Mutational analysis of a minibinder against bis(5'-nucleosyl)-tetraphosphatase

The surface covered by this binder was built mostly from loops of the target, an asymmetrical bis(5'-nucleosyl)-tetraphosphatase from Dikarya. It ran from an aromatic stretch near the N-terminus, across a largely hydrophobic patch, to a loop and helix near the C-terminus. All structures and binding effects described here came from computation, and none was measured.

Target sequence: MPKQLYFSKFPVGSQVFYRTKLSAAFVNLKPILPGHVLVIPQRAVPRLKDLTPSELTDLFTSVRKVQQVIEKVFSASASNIGIQDGVDAGQTVPHVHVHIIPRKKADFSENDLVYSELEKNEGNLASLYLTGNERYAGDERPPTSMRQAIPKDEDRKPRTLEEMEKEAQWLKGYFSEEQEKE

Starting binder, 66 residues: SSEERERDNEIIFQYMMEQLEQLRELAENAEDEEEAAEYRRDIEEFMQDIAEFQRARRNGKSFPFW

Predicted structure:
Amino acid sequence: MPKQLYFSKFPVGSQVFYRTKLSAAFVNLKPILPGHVLVIPQRAVPRLKDLTPSELTDLFTSVRKVQQVIEKVFSASASNIGIQDGVDAGQTVPHVHVHIIPRKKADFSENDLVYSELEKNEGNLASLYLTGNERYAGDERPPTSMRQAIPKDEDRKPRTLEEMEKEAQWLKGYFSEEQEKE
Amino acid sequence: SSEERERDNEIIFQYMMEQLEQLRELAENAEDEEEAAEYRRDIEEFMQDIAEFQRARRNGKSFPFW
């Protein structure tokens, strides 16, 4: 029987939709965009340097697998993948966690609300968006009408456990399909 | 608004209480005493997290979430 999964001290087992021996992925209490999920090592350590090589390899293998499914399920063309490694980088929970945020062409915003979020809780997510935006901001930036603003932290609404359990159960099905692939 | 913040905090509190109940069920259904004791320790730690959340809520401070 699998042990109860903890994200730091939070028992998140009913939110889990993907699990290996060393890692797990679960749906987010306060998603920034639809499909915003977390991937964690099962051992609750605060920093990347605390992971063994096997844990690190399994974590990022899991990140890639989860990203592929999330992009497919949420009809996304790209993802922001980010880690706040340490308090000064905006880490708010002392447990390594990798954010996966699926993105579409139209959800990119020139009103960079993500900068204000960088100062609050999710440290490096704003710089990931900004770096990508600046690389596209030359002559190839998407039209403004195809973007949407990223909600401020106070505008991110928490979800109920029931809503998260339903989403986790729904997502689980896509990994069973993925695992049956060859 | 402070009313929206309080509604959000109530949703989070109910989430934490439901998670606590799940831990209690695990402890009751544990296969042996060693497993049950592990869940009881987890319950004690999580109850401390709930208390810290309620303190932050009463003081108008944010509680760090992911």

The binder laid its first helix across both terminal regions, set its second against the aromatic stretch, and rested its tail on the hydrophobic patch. Each variant was made from the best design so far, the baseline, and compared with it.

D49S changed a second-helix aspartate that lay against target Lys9. The variant was predicted to bind far more strongly than the starting design and became the baseline. Ser49 only grazed Lys9, and binder Met16 lost its contact with target Phe10. These contacts did not explain the gain, and removing an acid beside a lysine would not ordinarily help.

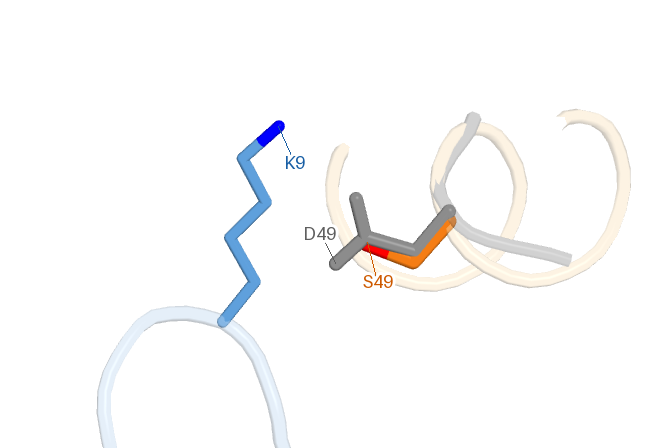
D49S beside target Lys9, with the old side chain in gray, the new one in orange and the target in blue. In every panel, a dashed line is a polar contact in that particular model; the text follows the consensus of the predictions, so the two can differ.

F65L replaced a tail phenylalanine that rested on target Phe10 and Leu29. The computed change in binding was negligible, and the baseline stayed. Leu65 gave up both contacts but made a backbone hydrogen bond to target Thr92. That bond may have compensated, or the binder's neighbouring Trp66 may have sufficed to hold the tail.

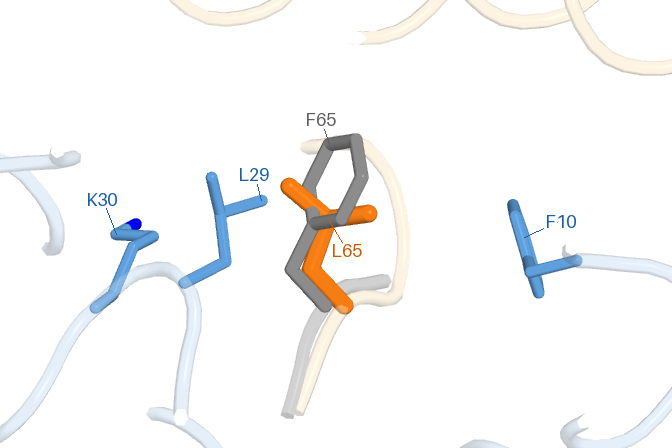
F65L with target Phe10, Leu29 and Lys30.

F65W/W66P changed the same phenylalanine along with Trp66, which touched target Phe7, Phe10, Phe26, Asn28, Leu29 and Leu38. All told, the variant bound more strongly in the prediction, and both mutations were kept. Trp65 covered target Phe7, Phe10, Leu29 and Lys30 and hydrogen-bonded to Asn28, while Pro66 met target Phe7, Val93 and His97. The tail's backbone gained bonds to target Arg156 and Lys30, and binder Met16 regained Phe10. The indole probably took over much of its old job from one position earlier, leaving proline to reach new surface, though neither mutation could be credited alone.

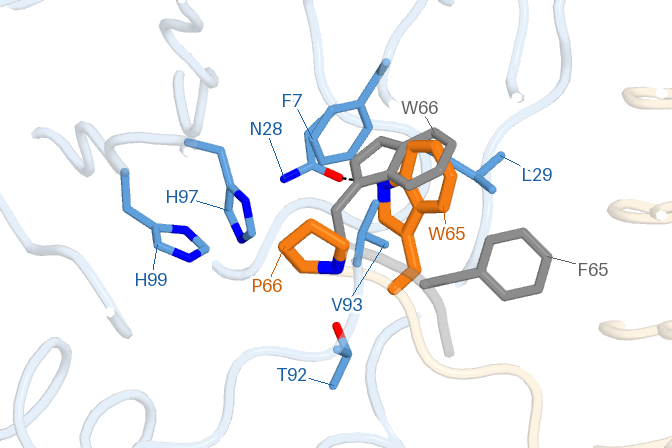
F65W/W66P with target Phe7, Asn28, Leu29, Val93 and His97.

I11Q/Q19L altered the first helix, where Ile11 lay on target Pro158 and Thr160. Gln19 touched target Pro11 and Leu161 and hydrogen-bonded to Gln15 and the Pro11 backbone. In the modelled complex, the pair greatly reduced affinity. Gln11 kept only Pro158, Leu19 kept the packing without the hydrogen bonds, and binder Leu23 came away from target Gln4 and Tyr6. Leucine's inability to serve those polar partners was a plausible cause, although I11Q may have contributed.

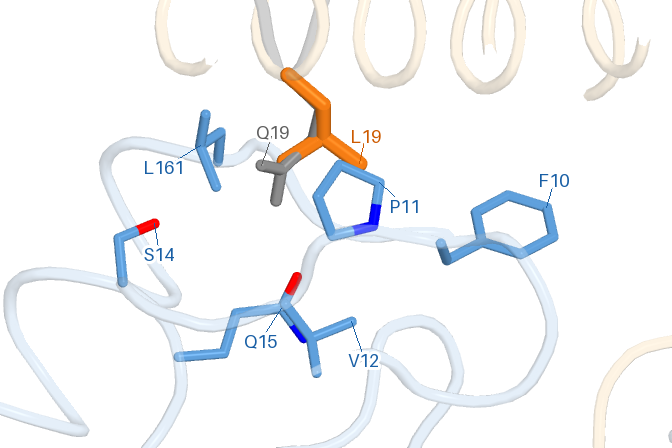
Q19L with target Pro11, Ser14, Gln15 and Leu161.

Y39R/P64A replaced a second-helix tyrosine that brushed target Lys3, Gln4 and Tyr6, and a tail proline that sat on target Thr92. When these entered the baseline, predicted binding declined. Arg39 just reached Tyr6, and Ala64 had no stable partner. The lost Thr92 contact was the clearest difference, but an effect of the arginine could not be excluded.

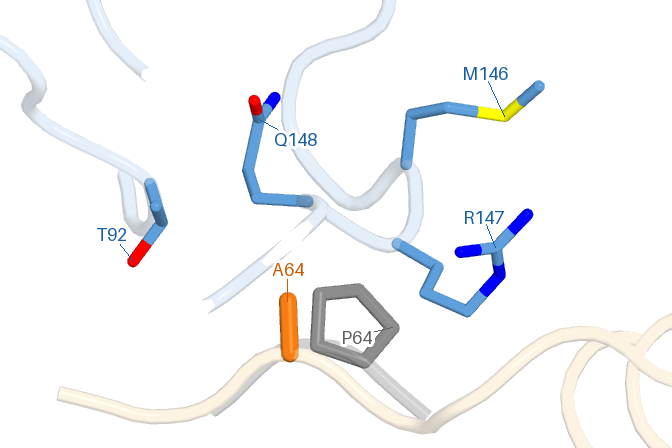
P64A with target Thr92, Met146, Arg147 and Gln148.

L23F changed a first-helix leucine nestled among target Gln4, Tyr6 and Pro11. The variant was expected to bind far more weakly than the baseline. Phe23 lost Tyr6, and other binder residues suffered too: Gln22, Leu26 and Phe46 parted from target Ser14, Gln4 and Phe10, respectively. The rigid ring was probably too bulky for the site and displaced its neighbours.

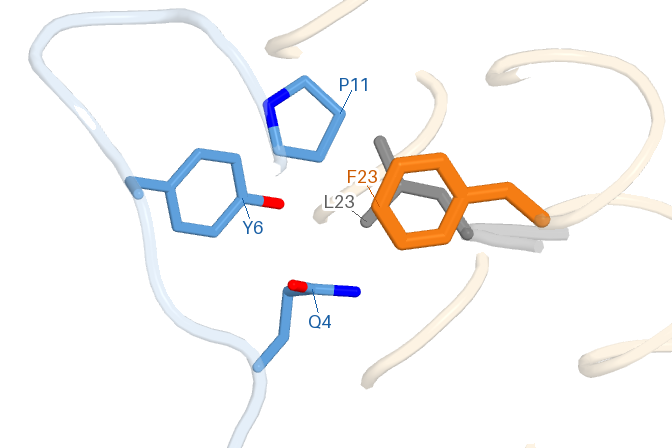
L23F with target Gln4, Tyr6 and Pro11.

Y15H/D42L involved both helices. Tyr15 hydrogen-bonded to target Gln15 and lay against Leu29, Leu161 and Met164, while Asp42 touched and hydrogen-bonded to target Tyr6. The computed effect on binding was a large decrease. The binder could not be placed reliably, so its new contacts were unknown. Histidine offers less hydrophobic surface than tyrosine, and a leucine side chain cannot accept a hydrogen bond, so either could have been responsible.

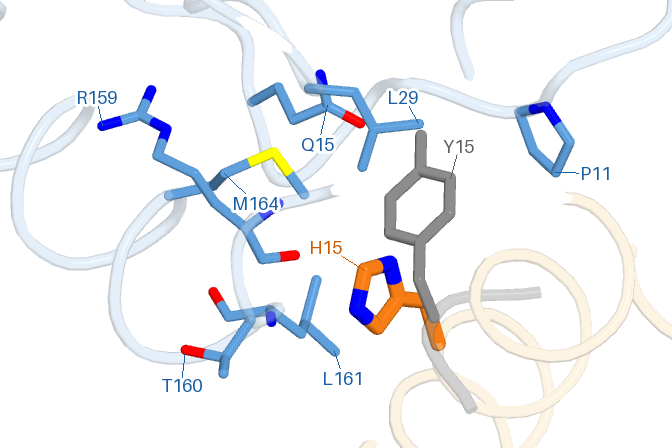
Y15H with target Gln15, Leu29, Leu161 and Met164.

Y39K/D42S/F46L changed three second-helix residues: the peripheral Tyr39, Asp42 on target Tyr6, and Phe46 on target Phe10 and Pro11. Overall, the modelled variant bound much more weakly. Lys39 and Ser42 only skimmed Tyr6, and Leu46 kept Phe10 but lost Pro11. Binder Gln19 and Gln22 also lost their bonds to target Gln15 and Ser14, suggesting that shorter side chains on this helix unsettled the first.

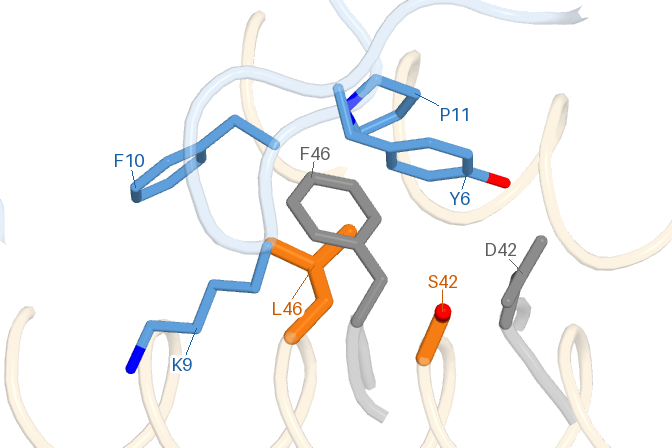
D42S/F46L with target Tyr6, Lys9, Phe10 and Pro11.

I11V/F63M/W65E combined a change at Ile11, on target Pro158 and Thr160, with two in the tail, where Phe63 touched target Phe10 and bonded through its backbone to Lys30, and Trp65 covered the hydrophobic patch. For the complex, this was predicted to be a strongly affinity-reducing change. No dependable binding geometry emerged. A carboxylate facing target Phe7, Phe10 and Leu29 was the likeliest culprit, since burying a charge is costly.

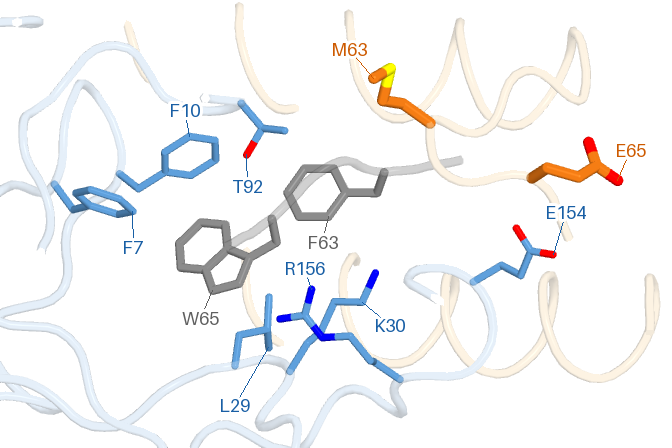
F63M/W65E laid onto the earlier design's pose, with target Phe7, Phe10, Leu29 and Lys30.

Q19L/Q22L replaced two glutamines, the first bonded to target Pro11 and Gln15 and the second to target Ser14 and Glu165. With both leucines introduced, computed binding fell steeply. The arrangement of the complex was uncertain, but neither new side chain could have made those hydrogen bonds. This part of the target seemed to need polar partners.

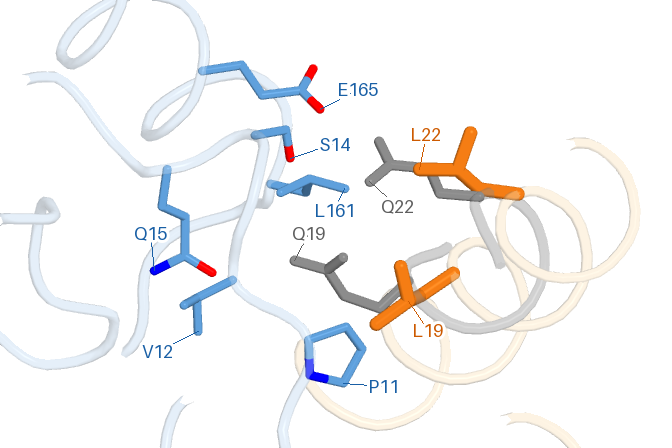
Q19L/Q22L laid onto the earlier design's pose, with target Pro11, Ser14, Gln15 and Glu165.

Q22N/Y39H/E45Y changed Gln22, with its bonds to target Ser14 and Glu165, the loosely engaged Tyr39, and Glu45, which formed a salt bridge with target Lys9. The variant was predicted to show far weaker binding. Asn22 and His39 made no lasting contacts, Tyr45 leaned on Lys9 without the charge pairing, and binder Gln19 and Leu23 lost their links to target Gln15 and Gln4. Asparagine was probably a methylene too short, though the missing salt bridge may also have mattered.

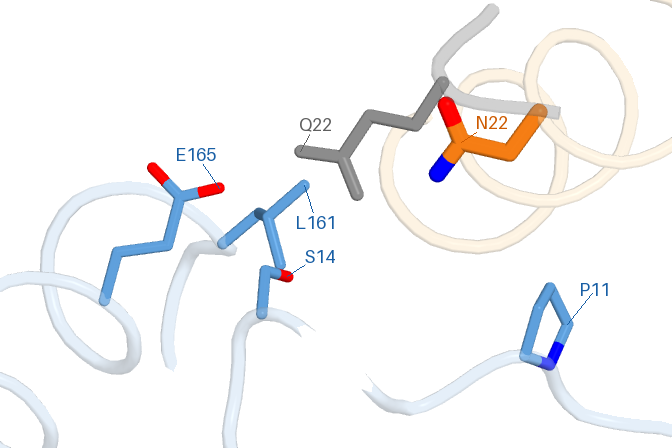
Q22N with target Pro11, Ser14, Leu161 and Glu165.

Y15W/E21Q/P64L changed Tyr15, seated among target Gln15, Leu29, Leu161 and Met164, together with Glu21, which had no regular partner, and Pro64, on target Thr92. The computed effect on binding was an increase, and all three joined the baseline. Trp15 preserved the Gln15 hydrogen bond and the hydrophobic contacts while adding target Phe10. Gln21 remained unengaged and Leu64 stayed on Thr92. Against this, binder Met16 lost Phe10, and binder Arg7 approached the like charge of target Lys157. The indole's wider reach was the most plausible source of the gain, but it was not tested alone.

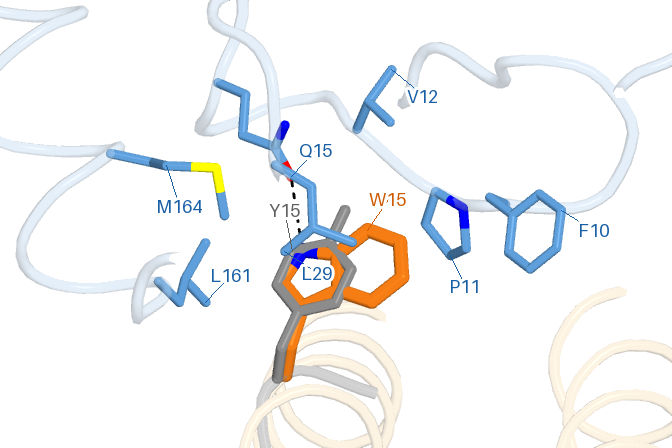
Y15W with target Phe10, Gln15, Leu29, Leu161 and Met164.

L23R replaced the leucine lying on target Gln4, Tyr6 and Pro11. In sum, the variant bound far more weakly in the calculation. It had no well-defined position on the target. Taken with L23F, this suggested a snug site suited to a medium-sized aliphatic side chain, with little room for a ring or a long, charged group.

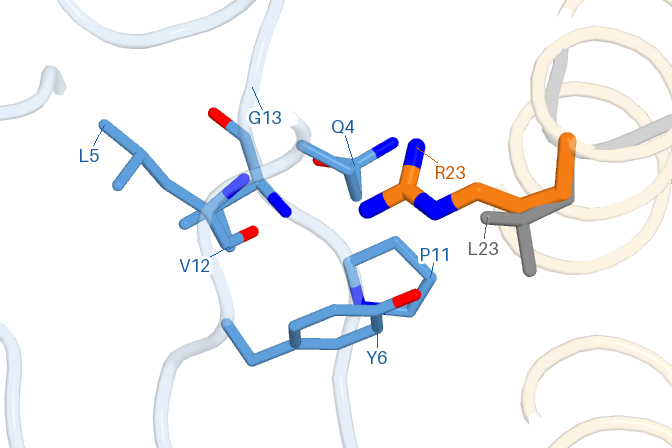
L23R laid onto the earlier design's pose, with target Gln4, Tyr6 and Pro11.

Q19L/W65L exchanged the glutamine bonded to target Pro11 and Gln15, and the tryptophan that covered the hydrophobic patch and bonded to target Asn28. For the bound complex, the pair sharply lowered predicted affinity, and no trustworthy structure resulted. Leucine had been tolerated at binder position 65 earlier, but there it replaced phenylalanine and had Trp66 beside it. Here it removed the tail's only indole, perhaps compounding the loss of Gln19.

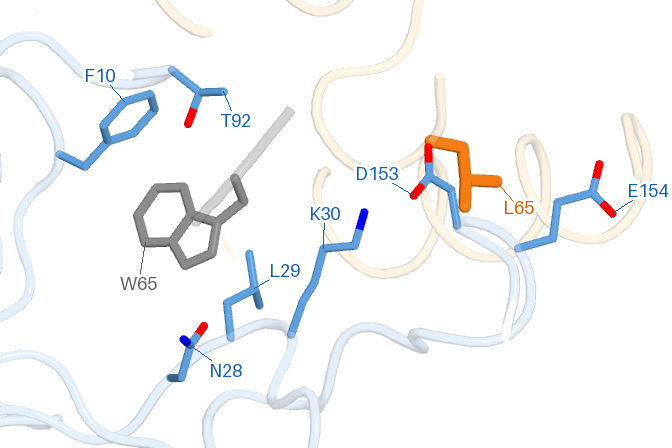
W65L laid onto the earlier design's pose, with target Phe10, Asn28, Leu29 and Lys30.

I12L swapped a first-helix isoleucine, in contact with target Pro158, for its isomer. When it was introduced, predicted binding dropped markedly. The binder's placement was unresolved, and the original contact did not explain so large an effect. The branching of the side chain may have mattered for fit, either against the proline or within the binder.

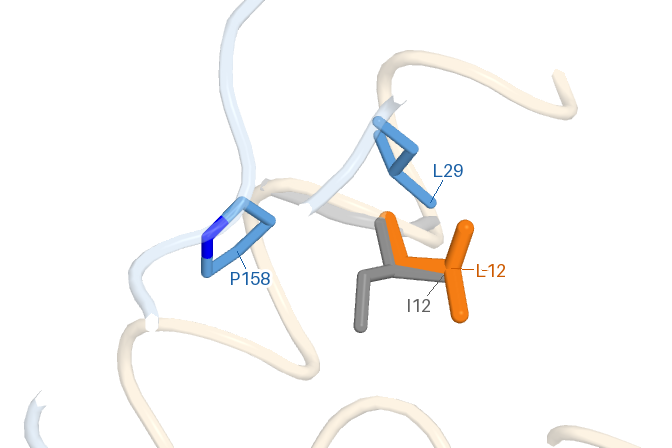
I12L laid onto the earlier design's pose, with target Leu29 and Pro158.

Q19L/L64P/W65L again changed the hydrogen-bonding Gln19 and the patch-covering Trp65, and also returned Leu64, on target Thr92, to proline. The variant was expected to bind much more weakly than the baseline. It could not be docked with confidence. Proline had served at position 64 in earlier baselines and the other two mutations had fared poorly without it, so they probably sufficed to explain the result.

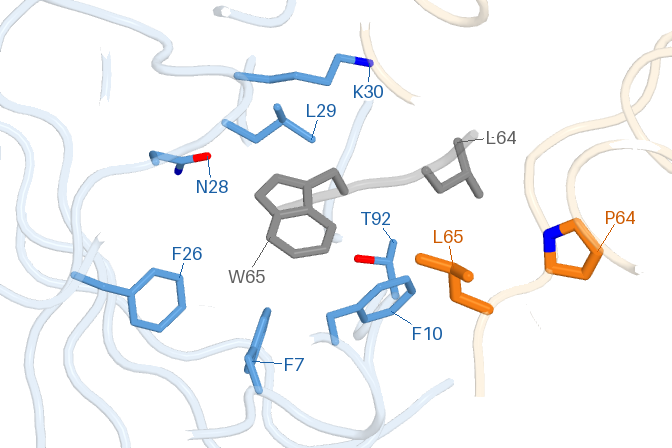
L64P/W65L laid onto the earlier design's pose, with target Phe7, Phe10, Asn28, Leu29 and Thr92.

W65Y/P66I altered the tip of the tail. Trp65 lay on target Phe7, Phe10, Leu29 and Lys30, while Pro66 touched target Phe7, Leu38, Val93 and His97 and bonded through its backbone to Arg156. The predicted change in binding was a large loss, with no reliable picture of the new contacts. Tyrosine may have covered the patch less well, or the tail may have needed proline's rigidity.

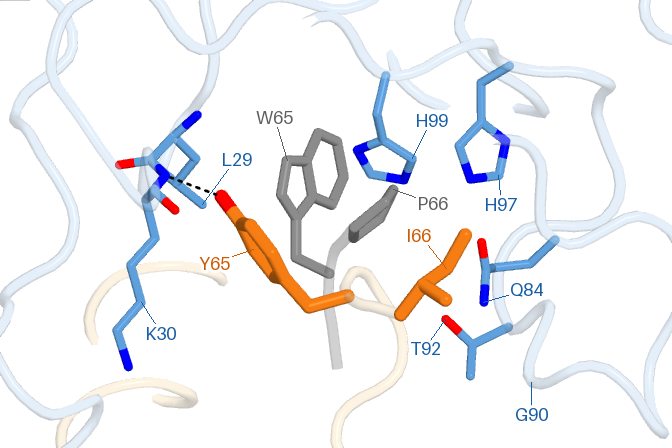
W65Y/P66I with target Leu29, Lys30, Thr92, His97 and His99.

Q19I/Y39R replaced the glutamine bonded to target Pro11 and Gln15, and the tyrosine at the fringe of target Lys3 and Gln4. Altogether, the modelled variant bound far more weakly, and its orientation remained in doubt. Isoleucine, like leucine, lacks the amide for those hydrogen bonds, though Y39R had also appeared in an earlier unfavorable pair.

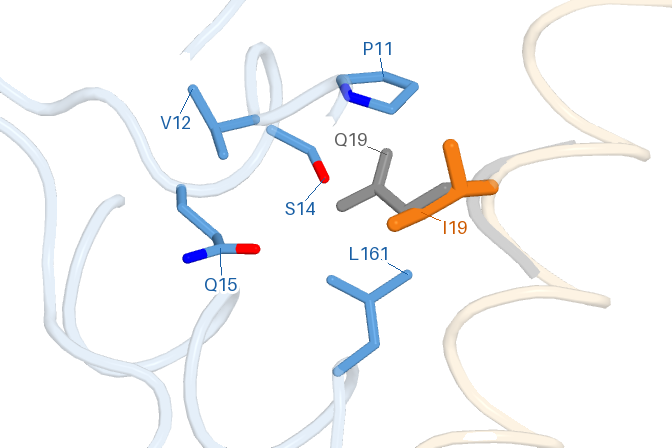
Q19I laid onto the earlier design's pose, with target Pro11, Ser14, Gln15 and Leu161.

The best design overall therefore carried Y15W/E21Q/D49S/P64L/F65W/W66P. It was predicted to bind far better than the start, with a confidently modelled interface.

Final binder: SSEERERDNEIIFQWMMEQLQQLRELAENAEDEEEAAEYRRDIEEFMQSIAEFQRARRNGKSFLWP

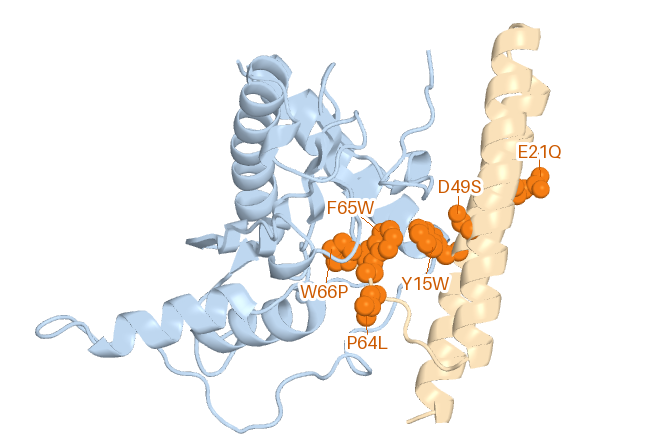
The whole final complex, with the target in pale blue, the binder in pale orange and side chains that differ from the start as orange spheres.

The predictions favored a binder with two large aromatic anchors that could also hydrogen-bond: Trp15 among target Phe10, Leu29, Leu161 and Met164, and Trp65 over target Phe7, Phe10 and Leu29, followed by Pro66. They favored long polar side chains at binder positions 19 and 22, where glutamines reached the target's Pro11 backbone, Ser14, Gln15 and Glu165. On the second helix, Asp42 suited target Tyr6, and Phe46 suited target Phe10 and Pro11. All these preferences were inferred from combined mutations.

Single mutations gave more direct support for leucine at binder position 23, isoleucine over leucine at 12, and serine over aspartate at 49. Salt bridges from binder Glu4 and Asp8 to target Lys157, and from binder Arg5 to target Glu154, were present but untested. The predictions argued against extra bulk or charge at binder position 23, aliphatic replacements for the two glutamines, shorter side chains at 22, 42 and 46, and leaving the tail without a tryptophan.